# Nanobody variants against an HNH endonuclease

Target, HNH endonuclease: MYKILNAQKTAANRLGVTIKPSRLKNKKLDVFKKGVKVASIGDIRYNDFHIYRKLEREGKVPKGTANERRNLYKLRHNQECRAKGTPGFYACNILW

Starting nanobody, numbered sequentially along the chain: QVQLQESGGGLVQAGGSLRLSCTTSGFTFRLYVMSWFRQAPGEEREFVGEIGASGRLTRYADSVKGRFTISRDNAKNTFYLQMNSLKTEDTAVYYCARAEYDGLPPGWLEAYDPWGQGTQVTVSS

Modelled complex:
């Protein structure tokens, strides 16, 4: 089960949504707006910003990796990150 | 159209060296992880190694560590596999592949898109 961080809950609240661990086996989070699920985001097989931060603290990847991966993600997914209300928007702003 | 093209394969004697190239087009090369895989007849594609977008991070399969080196030239949209101290066990078709993420599980081929068409490397004894 994917571990939700307080920073992710805060990011979700700023977007007007709440998050729970996904009921879908291969997904990280379910996103809810006004009590209705609007997206399931994040494939559990992939890292995300917060997982890279954990790996940095554990010495498993170099310092600065999380910031680099975030920047690359946002450059590759620029349109999705700005498409408010879509699954890609929530993934970009909550997981990255 | 996104394209990956391998070159540099051939026949080489055991103990020899080869350098493979993967030239890419149709995408912003510097933003992606690039990987080499290989496939011997009757086997699954096997991870050989990867290089991160900036070129700072590399990872290699245990079977090739110390003998193979991956590098990239982001200005030329090309990355390379330098193979030294070649063994007959290295005989395979070598493929380059693009990924968004590094550190993927070795058998998760669906995470790579696209793939090159492959170049044959044959190491004779």
């Amino acid at each position: 089960m994917y571990k939700i961080l307080n920073a992710q809950k805060t990011a979700a609240n700023r977007l007007g949504v709440t998050i729970k661990p996904s009921r879908l086996k291969n997904k990280k989070l379910d996103v809810f707006k006004k009590g209705v699920k609007v997206a399931s985001i994040g494939d559990i097989r992939y890292n995300d910003f917060h997982i890279y931060r954990k790996l940095e603290r554990e010495g498993k990847v170099p310092k600065g990796t999380a910031n680099e991966r975030r920047n690359l993600y946002k450059l590759r997914h620029n349109q999705e990150c700005r498409a408010k209300g879509t699954p890609g928007f929530y993934a970009c702003n909550i997981l990255w | 159209q996104v394209q990956l093209q391998e070159s540099g394969g051939g026949l080489v004697q055991a103990g020899g060296s080869l350098r493979l190239s993967c030239t890419t087009s149709g995408f912003t090369f510097r933003l992606y992880v690039m990987s080499w895989f290989r496939q011997a007849p009757g086997e699954e594609r096997e991870f050989v190694g990867e290089i991160g977008a900036s070129g700072r991070l590399t990872r290699y399969a245990d079977s090739v560590k110390g003998r193979f080196t991956i590098s990239r030239d982001n200005a030329k949209n090309t990355f390379y596999l330098q193979m030294n101290s070649l063994k007959t066990e290295d005989t395979a078709v070598y493929y380059c592949a693009r990924a968004e993420y590094d550190g993927l599980p070795p058998g998760w081929l669906e995470a790579y898109d696209p793939w090159g068409q492959g170049t044959q490397v044959t190491v004779s004894s």

All structures and outcomes here are computed predictions, and none comes from an experiment.

1. L31D, in CDR1 of the binder, ranks lower than the starting design. Neither the leucine nor the aspartate version can be placed reliably on the target, so there are no contacts to explain the difference. L31 stays.

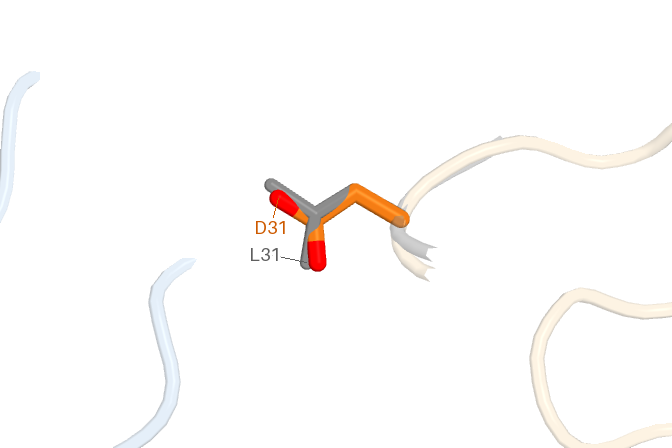
L31D with the old binder laid onto the new pose, the old side chain gray and the new one orange; target residues, blue in other close-ups, are too distant to be drawn. The close-ups each come from a single predicted structure, whose polar contacts are dashed; the description keeps to bonds found in a majority of the models.

2. D102P, in CDR3, comes out ahead of the starting design in the prediction and is carried forward. The binder now has a well-defined pose: the backbone of P102 hydrogen-bonds to target Y52 and R69, and the residue rests against target L72, Y73 and R76. Proline removes a charge and restricts the backbone, which may shape the loop to fit this helical surface.

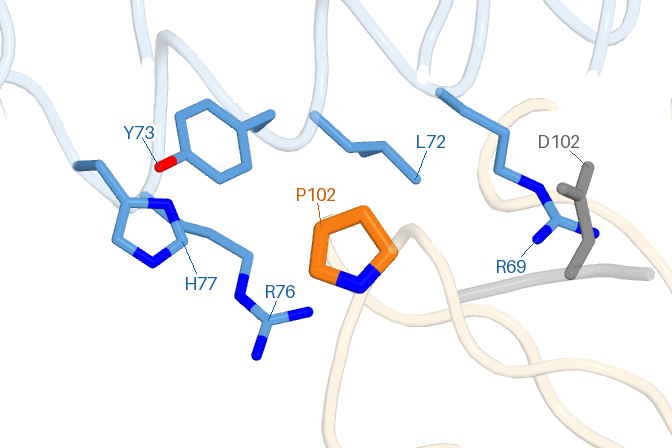
D102P with target R69, L72, Y73, R76 and H77, the old binder laid onto the new pose.

3. V33D, in CDR1, ranks lower than the best design so far. V33 lies against target R69, whereas the aspartate variant has no dependable pose. Although aspartate could in principle pair with arginine, this spot seems to suit a nonpolar contact better.

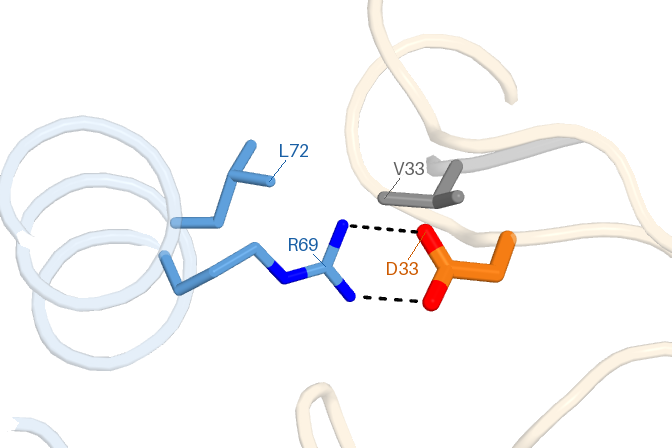
V33D beside target R69 and L72.

4. With A111G in CDR3, the design ranks higher, and the mutation is kept. A111 sits against target Y46, which the glycine only grazes. Reduced contact does not itself explain a gain, though the more flexible backbone may help neighboring loop residues settle.

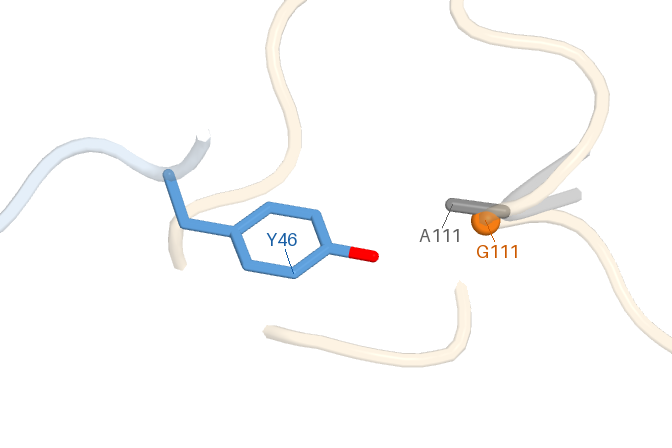
A111G beside target Y46.

5. Y32D, in CDR1, comes out far behind in the prediction. Y32 leans on target R76, and with aspartate the binder can no longer be placed reliably. An aromatic ring offers arginine a broad surface, which a short acidic side chain apparently cannot replace.

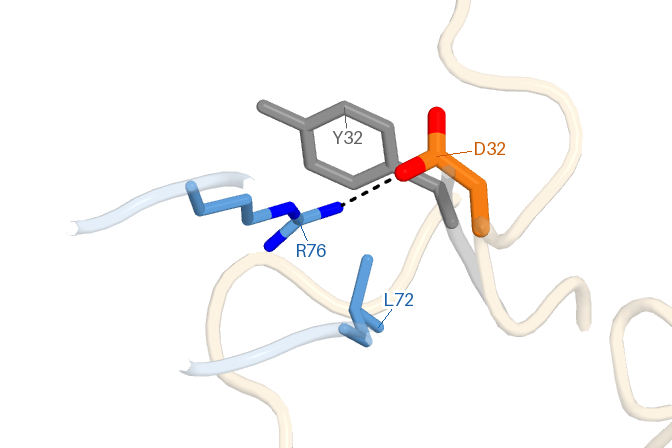
Y32D with target L72 and R76.

6. Y32T ranks lower than the best design so far. The variant retains a defined pose, but threonine only brushes target R76, probably because it lacks the reach and flat face of tyrosine.

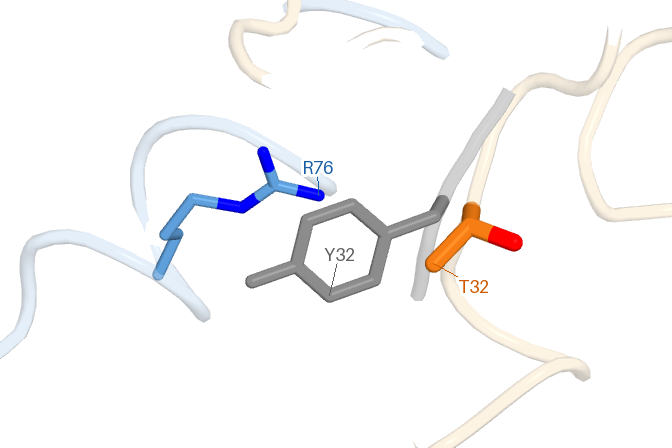
Y32T beside target R76.

7. Y32V ranks far lower. The tyrosine's contact with target R76 gives way to an uncertain pose, suggesting that hydrophobicity alone is not enough here. The contacts do not show why valine fares worse than the similarly sized threonine.

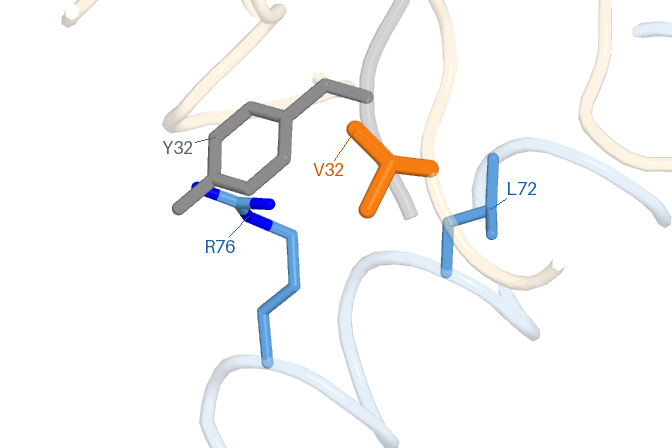
Y32V with target L72 and R76.

8. Y32Q puts the design far behind in the prediction. Glutamine is longer and can form hydrogen bonds, yet it too yields no reliable pose. Aspartate, threonine, valine and glutamine all lack a ring, so aromatic packing against target R76 is the likely advantage of Y32, which stays.

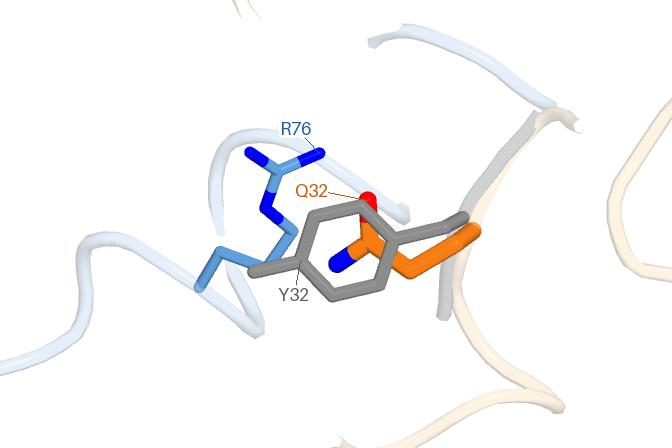
Y32Q beside target R76, the variant laid onto the earlier design's pose.

9. Y101G, in CDR3, ranks about level with the best design so far and is not adopted. Y101 contacts target Y46 and Y73, while glycine just skims target R76. Elsewhere, binder R59 gains contact with target V61, and binder P102 loses contact with target R76. Either this ring contributes little or the adjustments offset its loss.

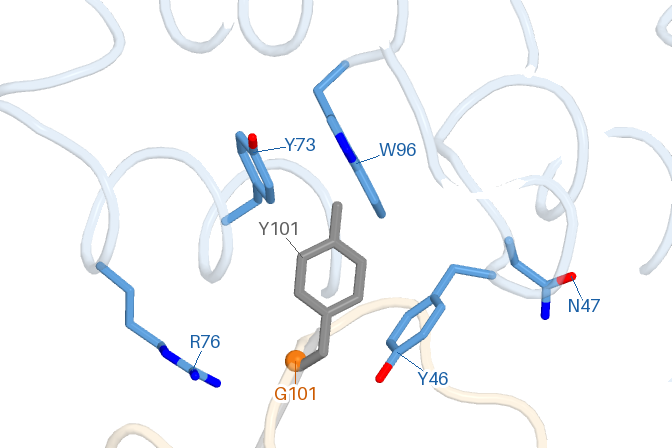
Y101G with target Y46, N47, Y73, R76 and W96.

10. L104Y, also in CDR3, comes out behind in the prediction. Both side chains rest against target Y46, and tyrosine adds a hydrogen bond to it. That bond may not repay the cost of accommodating a larger ring and drawing its hydroxyl out of water.

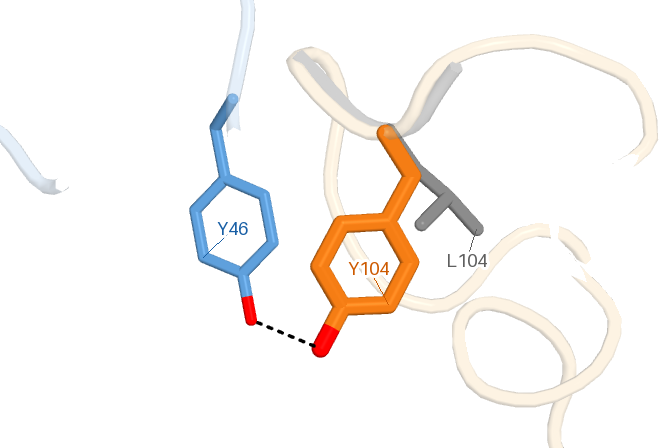
L104Y beside target Y46.

11. L57I, in CDR2, ranks higher and joins D102P + A111G in the best design so far. Isoleucine keeps leucine's contacts with target G64 and E68 and also reaches target P62. Binder L31 gains contact with target L75, and binder P102 with target H77, while the backbones of binder A53 and S54 lose their hydrogen bonds to target E68. Branching nearer the backbone seems to suit this junction of loop and helix, with the added packing outweighing the lost bonds.

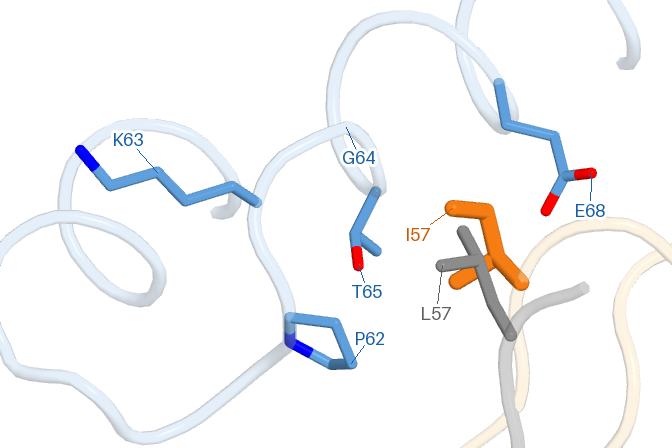
L57I with target P62, K63, G64, T65 and E68.

12. The CDR2 mutation S54D ranks far lower. Serine hydrogen-bonds to target E68, whereas the aspartate variant finds no convincing pose. Replacing a hydroxyl with a negative charge next to that glutamate probably turns attraction into repulsion.

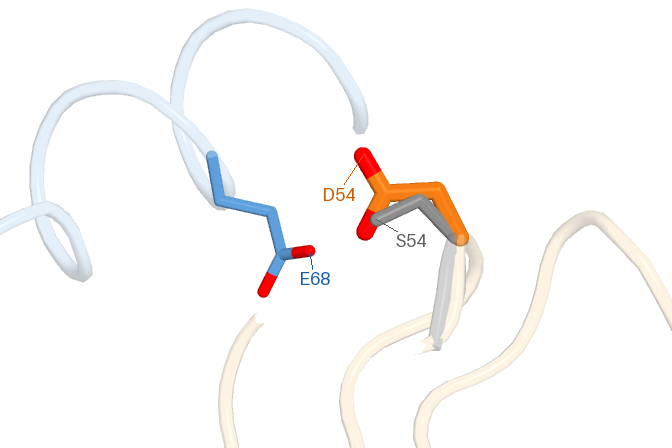
S54D beside target E68, the variant laid onto the earlier design's pose.

13. W108L, in CDR3, comes out ahead in the prediction and is retained. Tryptophan lies against target R45, while leucine meets both R45 and Y46. Binder P102 loses its contact with target R76. The smaller nonpolar side chain may nestle into this target loop more easily than the bulky indole.

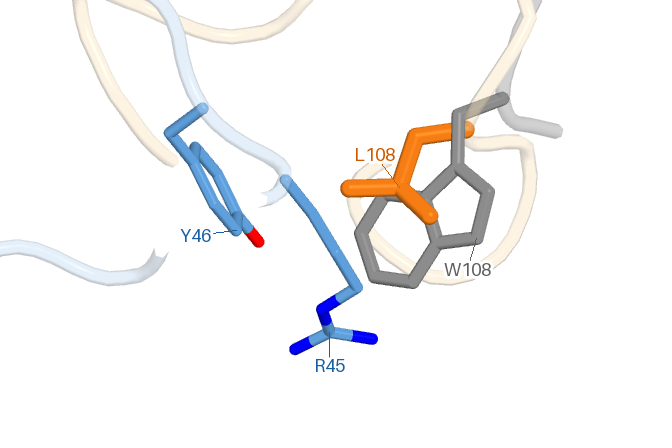
W108L with target R45 and Y46.

14. With I57T, the design ranks lower. Threonine still touches target P62, but trades isoleucine's packing against target G64 and E68 for a hydrogen bond to E68. The backbone of binder S54 also regains its bond to that glutamate. As with L57I, nonpolar fit appears to count for more here than extra hydrogen bonds.

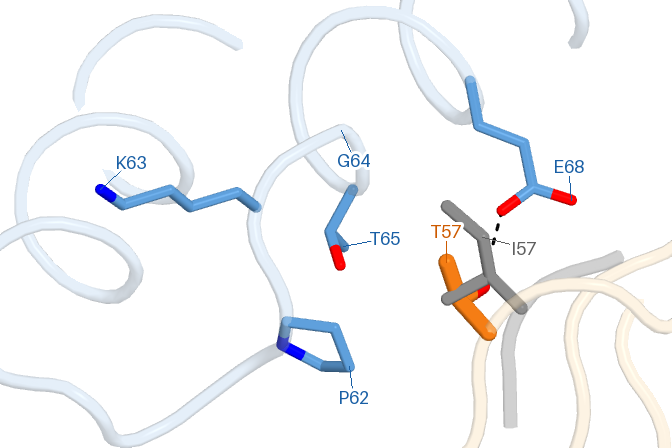
I57T with target P62, K63, G64, T65 and E68.

15. L108P comes out far behind in the prediction. Leucine's contacts with target R45 and Y46 disappear, and proline makes no lasting contact of its own, although binder Y101 picks up target W96. Proline probably lacks the necessary reach and may also bend this part of CDR3 unfavorably.

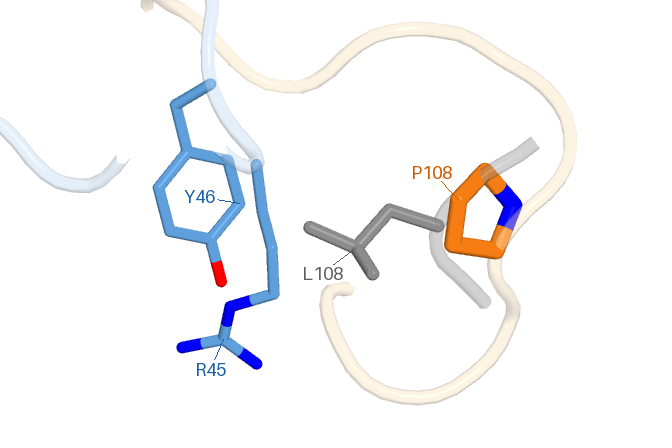
L108P with target R45 and Y46.

16. V33F ranks lower than the best design so far. Valine touches only target R69, whereas phenylalanine spreads across E68, R69 and L72. The backbones of binder A53 and S54 bond to target E68 again, and binder P102 regains target R76. These added contacts do not explain the drop, though the large ring may crowd the site.

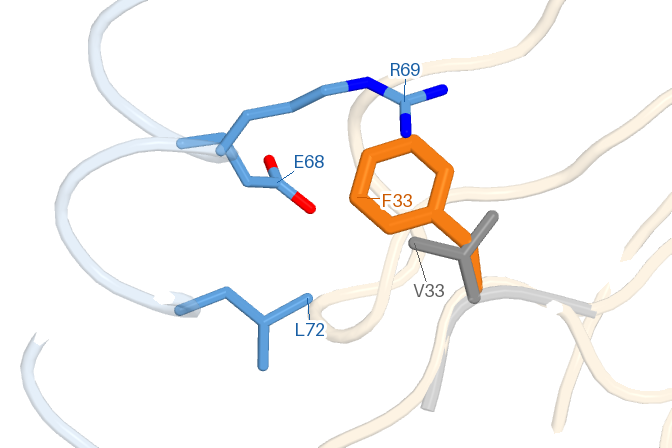
V33F with target E68, R69 and L72.

17. L108Q comes out behind in the prediction, so L108 stays. Glutamine loses leucine's contact with target R45 and hardly reaches target Y46, while binder P102 returns to target R76. A polar amide seems a poor substitute for a branched hydrocarbon against this loop.

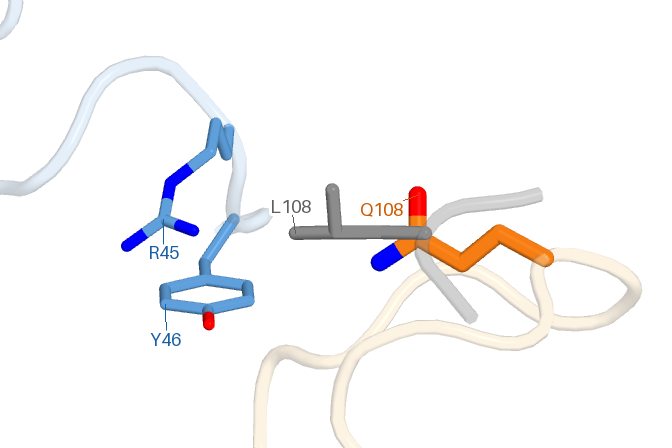
L108Q with target R45 and Y46.

The best design overall carries L57I + D102P + W108L + A111G. It ranks far higher than the starting design, and its interface is predicted with confidence.

Final nanobody: QVQLQESGGGLVQAGGSLRLSCTTSGFTFRLYVMSWFRQAPGEEREFVGEIGASGRITRYADSVKGRFTISRDNAKNTFYLQMNSLKTEDTAVYYCARAEYPGLPPGLLEGYDPWGQGTQVTVSS

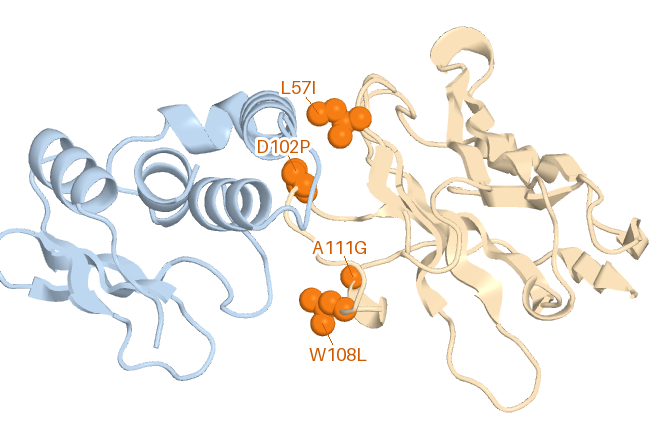
The whole final complex, with the target pale blue, the binder pale orange and the side chains that differ from the start as orange spheres.

The predictions favor a binder that covers both the target's helical face around R69 to R76 and its loop at R45 to N47. On the helical face, they prefer proline at binder position 102, where the backbone bonds to target Y52 and R69. They also favor the aromatic Y32 against target R76 and the small, nonpolar V33 against target R69. Binder L31 and A53 add packing, the backbone of E100 bonds to target R76, and E50 forms a modelled salt bridge with target R69.

At the target loop, leucine is favored at binder positions 104 and 108, both of which meet target Y46 along with binder P105. Glycine is preferred to alanine at 111, while the ring at 101 appears dispensable. Binder G103 makes a backbone hydrogen bond with target N47, and binder E110 pairs with target R45, although no variant tests these contacts or that of E50. In CDR2, the preference is for isoleucine at 57, against target P62, G64 and E68, and for an uncharged serine at 54.

The predictions disfavor aspartate at binder positions 31, 32, 33, 54 and 102, even where a target arginine is close. They also count against losing the ring at 32, placing bulky aromatics at 33, 104 or 108, introducing polar side chains at 57 or 108, and putting proline at 108. At the positions tried, well-fitted packing generally ranks above added hydrogen bonds.